The target is a coil-containing protein from unclassified Caudoviricetes.

Target sequence: MQHYFGKVGTNQLTSNRTGVCPEGFVPTKGNQKPPFDEWELSSDGSFIEIKKSNGELFAEEMTSLNDKHYQDVLDATNSYNIAKARDGSTETEKVIAARAKLADIDTQYEVDQLAIINKYYGA

Starting binder: SRRLRIRLEGASEEAVREAARNLQLLLRRVEEGDEYFIVENYRPISEETISALERMLRQFGRVEIVPQ

All structures and effects on binding described here are computed predictions, not measurements.

The first step is Q24N/R43K/A52Y. Binder Q24 hydrogen-bonds to target N66 and rests against Y109, R43 grazes target D106, and A52 lies against target I117. The predicted effect on binding is strongly unfavorable, and the starting binder remains the working design. No reliable complex emerges. Asparagine may be too short or tyrosine too bulky, but the three swaps cannot be judged separately.

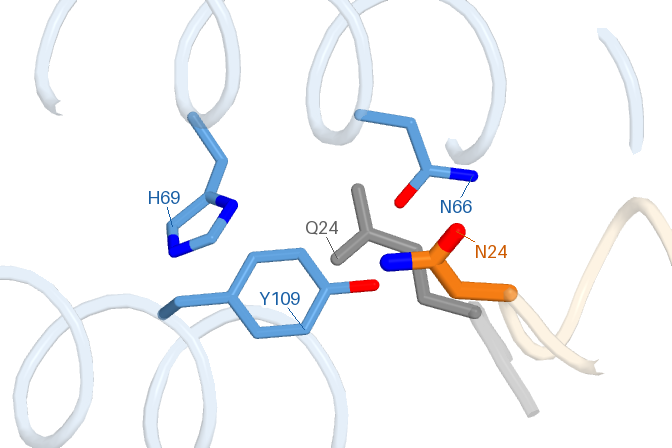
Q24N near target N66, H69 and Y109, with the old side chain gray, the new one orange and target residues blue. Only one of the repeated predictions is pictured each time, with dashes for its possible hydrogen bonds; some don't hold up in repeat predictions, and the text doesn't count them.

Next comes N22D/Q24P/R55S. Besides Q24, this alters binder N22, which touches target F58 and M62, and R55, which hydrogen-bonds to target N118 and the backbone of Y121 and G122. The change sharply decreases predicted affinity and is dropped. The binder finds no dependable placement, perhaps because proline and serine cannot supply the hydrogen bonds of the longer side chains.

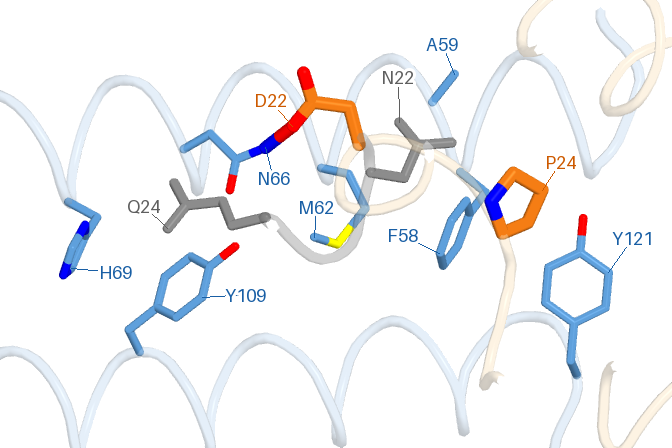
N22D and Q24P with target residues including F58, M62, N66 and Y109.

Q24M/R43I/A52L returns to the binder residues facing target N66, D106 and I117. The result is predicted to bind much less tightly and is set aside. Its position on the target is uncertain. Losing two polar side chains could be responsible, as could added bulk at 52.

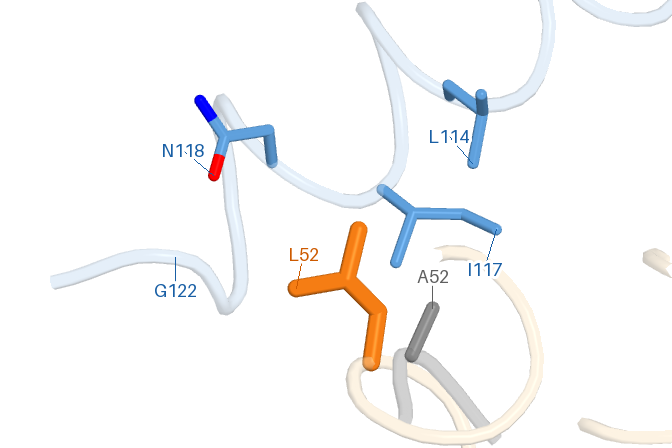
A52L near target L114, I117 and N118.

Q24K alone replaces the glutamine that bonds to target N66 and leans on Y109. The computed effect is unfavorable, so glutamine stays. Lysine still touches both residues and gains a hydrogen bond to target H69, but loses the one to N66, while binder R55 lets go of target G122. An amide, which both donates and accepts hydrogen bonds, may suit this spot better than an amine that only donates.

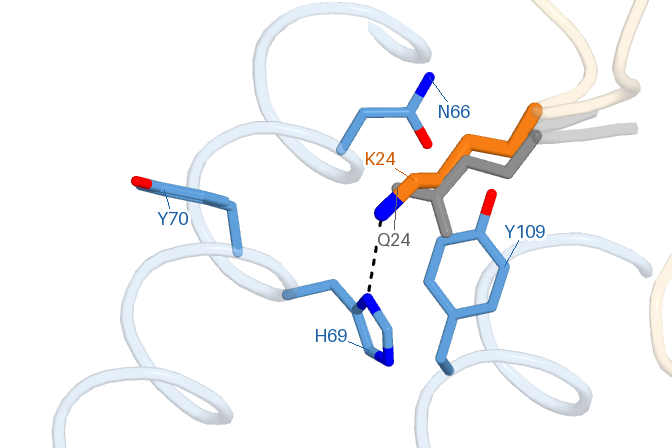
Q24K with target N66, H69, Y70 and Y109.

Q24H/R55S/Q59L changes the binder's hydrogen-bonding partners for target N66 and N118, along with Q59, which brushes target Y121. Modelled affinity falls steeply, and the working design is unchanged. No convincing complex forms. As with N22D/Q24P/R55S, removing Q24 and R55 together plausibly weakens two separate anchors.

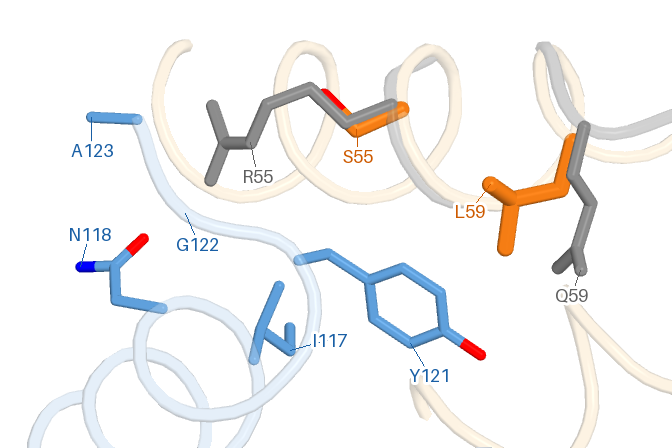
R55S and Q59L, laid onto the earlier pose, near target N118, Y121 and G122.

In I45S/L53I/M56R, only binder M56 starts with steady contacts, against target F58 and Y121. The variant is expected to bind more tightly and becomes the working design. The binder shifts: R56 keeps both aromatic neighbors, S45 grazes target E110, and I53 brushes target Q113 and I117. Binder N22 leaves F58, but S46 and T49 now hydrogen-bond to E110. These bonds to the carboxylate may explain the gain, though no single swap can be credited.

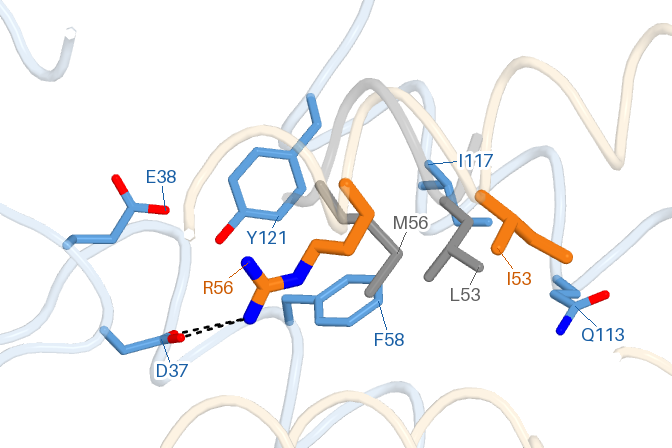
M56R and L53I near target F58, Q113, I117 and Y121, with the old binder laid onto the new pose.

A52L now enlarges, on its own, the binder alanine lying against target I117. The predicted effect is strongly unfavorable, and alanine is retained. Leucine still touches I117, but the binder moves. Its R43 reaches target N66 and its P44 meets target Y109 and Q113, while S46 and T49 lose their hydrogen bonds to E110. The larger side chain seems to push the helix out of place, consistent with the earlier variants carrying leucine or tyrosine here.

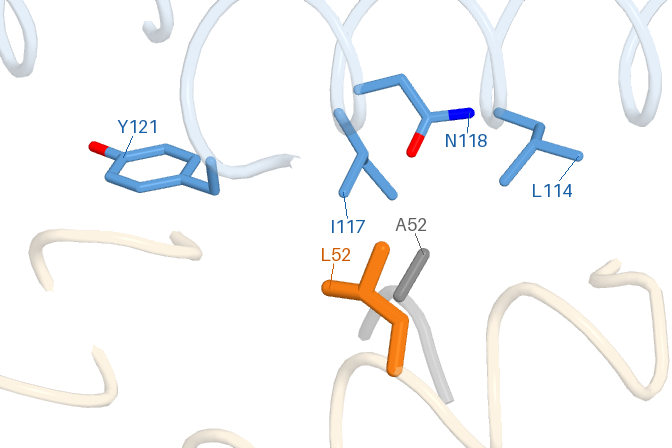
A52L with target L114, I117, N118 and Y121.

The following step is I53P/Q59E/F60Y. Binder I53 lightly touches target Q113 and I117, Q59 rests on target Y121, and F60 has no steady partner. The change greatly decreases computed affinity and is discarded. No trustworthy arrangement is found. Proline within a helix is a reasonable suspect because it breaks backbone hydrogen bonding, but the other swaps may contribute.

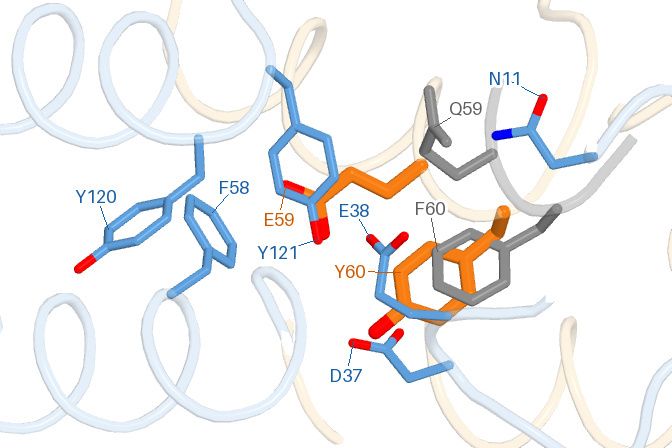
Q59E and F60Y, laid onto the earlier pose, with target residues including F58, Y120 and Y121.

I53E isolates that binder position at the edge of target Q113 and I117. The binder is predicted to hold the target far less tightly, so isoleucine stays. The complex is no longer well defined. Such light contacts hardly explain the loss; a hydrophobic residue here may also support the binder's own fold.

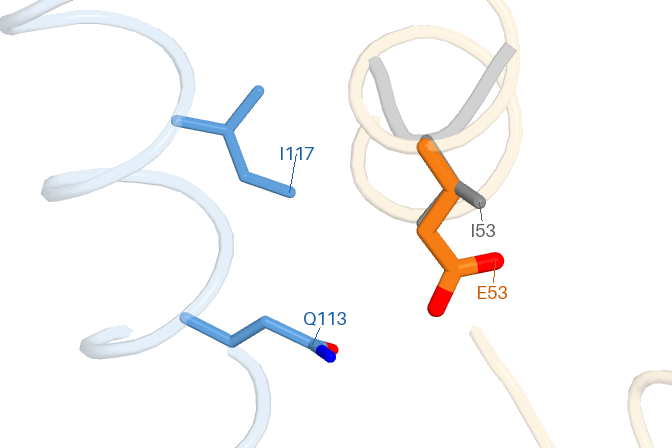
I53E, laid onto the earlier pose, beside target Q113 and I117.

Y42E replaces a binder loop tyrosine with no steady target contact. Its computed effect is favorable, and it joins the working design. Glutamate makes no steady contact either, so the interface offers no direct explanation. An influence on the loop carrying R43 is possible.

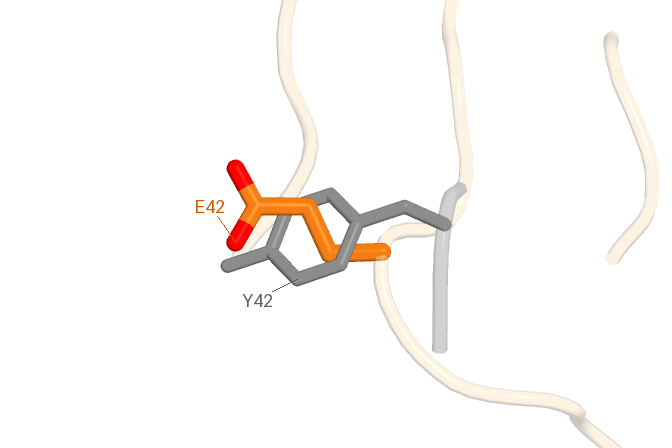
Y42E, with no target residue close enough to be drawn.

E31R reverses the charge of another binder loop residue without a lasting target partner. Predicted affinity is essentially unaltered, and the swap is not kept. Arginine also makes no steady contact, which probably explains why either charge serves.

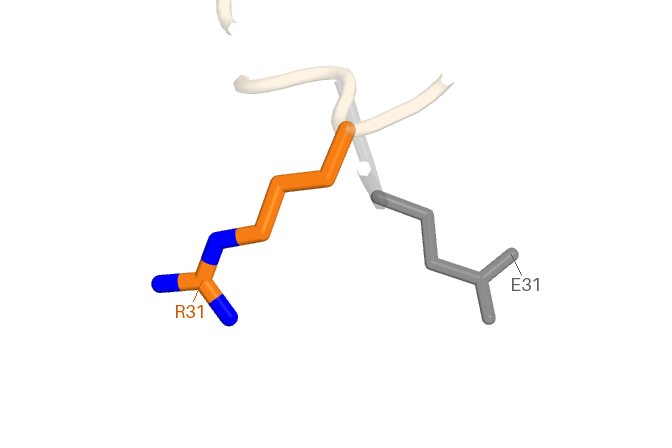
E31R, with no target residue near enough to show.

R43A trims the binder arginine that now lies against target D106. The variant is expected to bind much less tightly, and arginine is restored. No reliable placement remains. The likely cause is the loss of a long, positive side chain beside the aspartate. The earlier lysine and isoleucine variants fit a preference for arginine, although both carried other swaps.

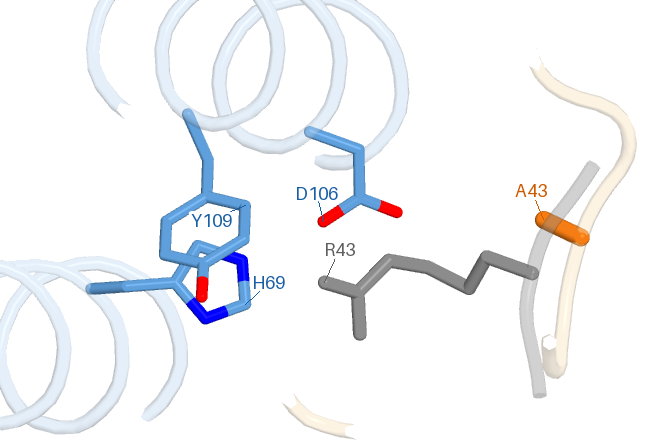
R43A near target H69, D106 and Y109.

The next step is N22M/L23V/S45G. Binder N22 touches target A59, L23 nestles among target F58, Q113 and I117, and S45 grazes target E110. The backbones of N22 and L23 also hydrogen-bond to N66 and Q113, respectively. The modelled effect is strongly unfavorable, and none of the swaps is kept. With no dependable complex, the cause is open: valine may underfill the leucine's space, methionine may crowd its neighbors, or glycine may loosen the loop.

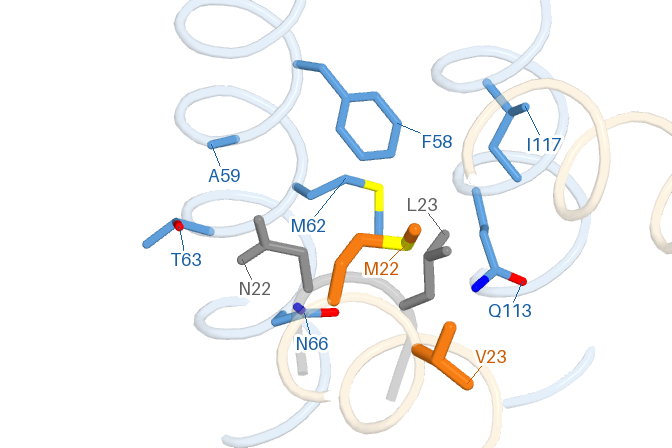
N22M and L23V, laid onto the earlier pose, with target residues including F58, A59, N66, Q113 and I117.

R56E alters the binder residue lying against target F58 and Y121. It sharply decreases predicted affinity and is rejected. The binder has no clear docking position. Methionine and arginine both offer long side chains that interact well with aromatic rings, whereas the shorter, negative glutamate is probably a poor partner for their electron-rich faces.

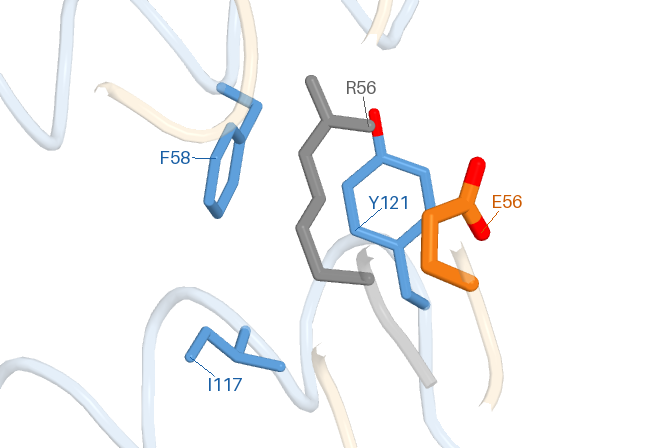
R56E with target F58, I117 and Y121.

L4V/E35P/F60I changes a strand, a loop and a helix of the binder, all at positions without steady target contacts. The variant is predicted to bind more tightly and becomes the working design. The new residues also lack steady contacts, but the backbone of binder R21 gains a hydrogen bond to target N66, while L23 no longer presses against target Q113. A subtle adjustment of the fold may be responsible, and the swaps' individual shares are unknown.

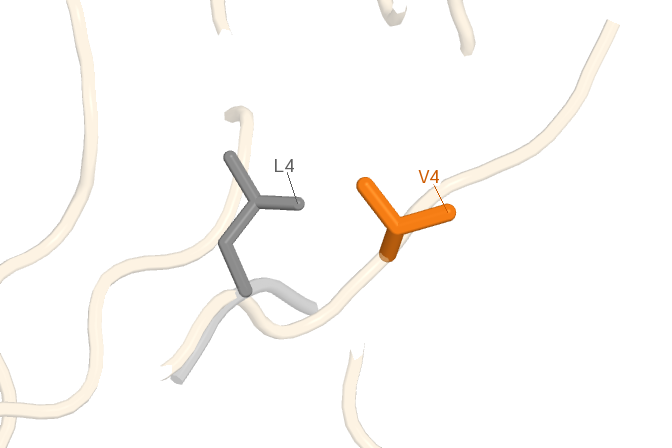
L4V, with the old binder laid onto the new pose and no target residue close enough to be drawn.

Q24A/T49Y/R55V replaces three hydrogen-bonding binder residues: Q24 bonds to target N66 and H69, T49 to target E110, and R55 to target N118 and the backbone of Y121. The computed effect is strongly unfavorable, and the working design stands. No credible complex results, plausibly because alanine and valine cannot make those bonds and tyrosine is too large to stand in for threonine.

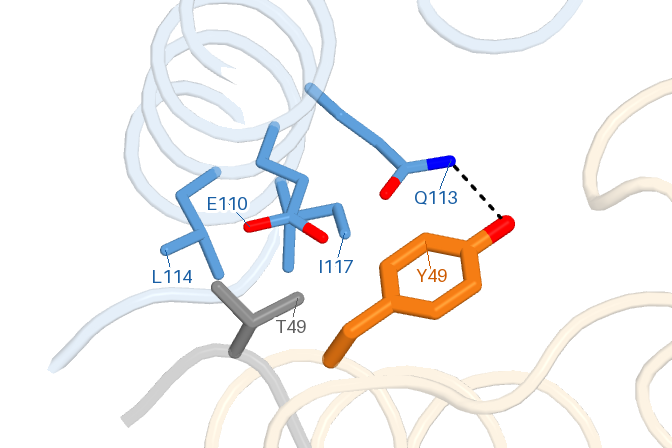
T49Y near target E110, Q113, L114 and I117.

The best design overall carries I45S/L53I/M56R, Y42E and L4V/E35P/F60I. It is predicted to bind far better than the starting binder, with a confidently modelled interface.

Final binder: SRRVRIRLEGASEEAVREAARNLQLLLRRVEEGDPYFIVENERPSSEETISAIERRLRQIGRVEIVPQ

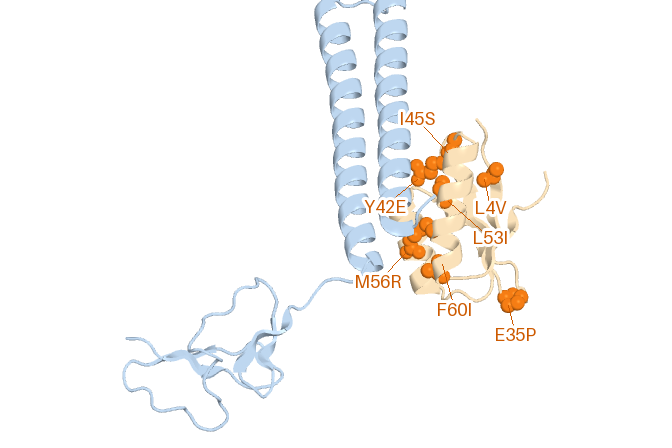
The final complex, with the target pale blue, the binder pale orange and side chains that differ from the start as orange spheres.

Against this target, the predictions favor polar anchors around a close-fitting hydrophobic contact. The backbone of binder residues 21 to 23 hydrogen-bonds to target N66 and Q113, and glutamine at 24 bonds to N66 and H69 while resting on Y109. Arginine at 43 forms a salt bridge with target D106, and the small hydroxyl-bearing S46 and T49 engage target E110. Target I117 is met by leucine at 23 and a small alanine at 52, with a hydrophobic residue preferred at 53 and binder E48 lying against target L114. Arginine at 55 reaches target N118 and the backbone of Y121, while target F58 and Y121 suit a long side chain such as arginine at 56.

The single swaps argue against lysine at 24, alanine at 43, bulk at 52 and glutamate at 53 or 56. Replacing R55 also accompanies large predicted losses, though it is never tested alone. Positions away from the target remain worth varying, since some of the predicted gains arise there.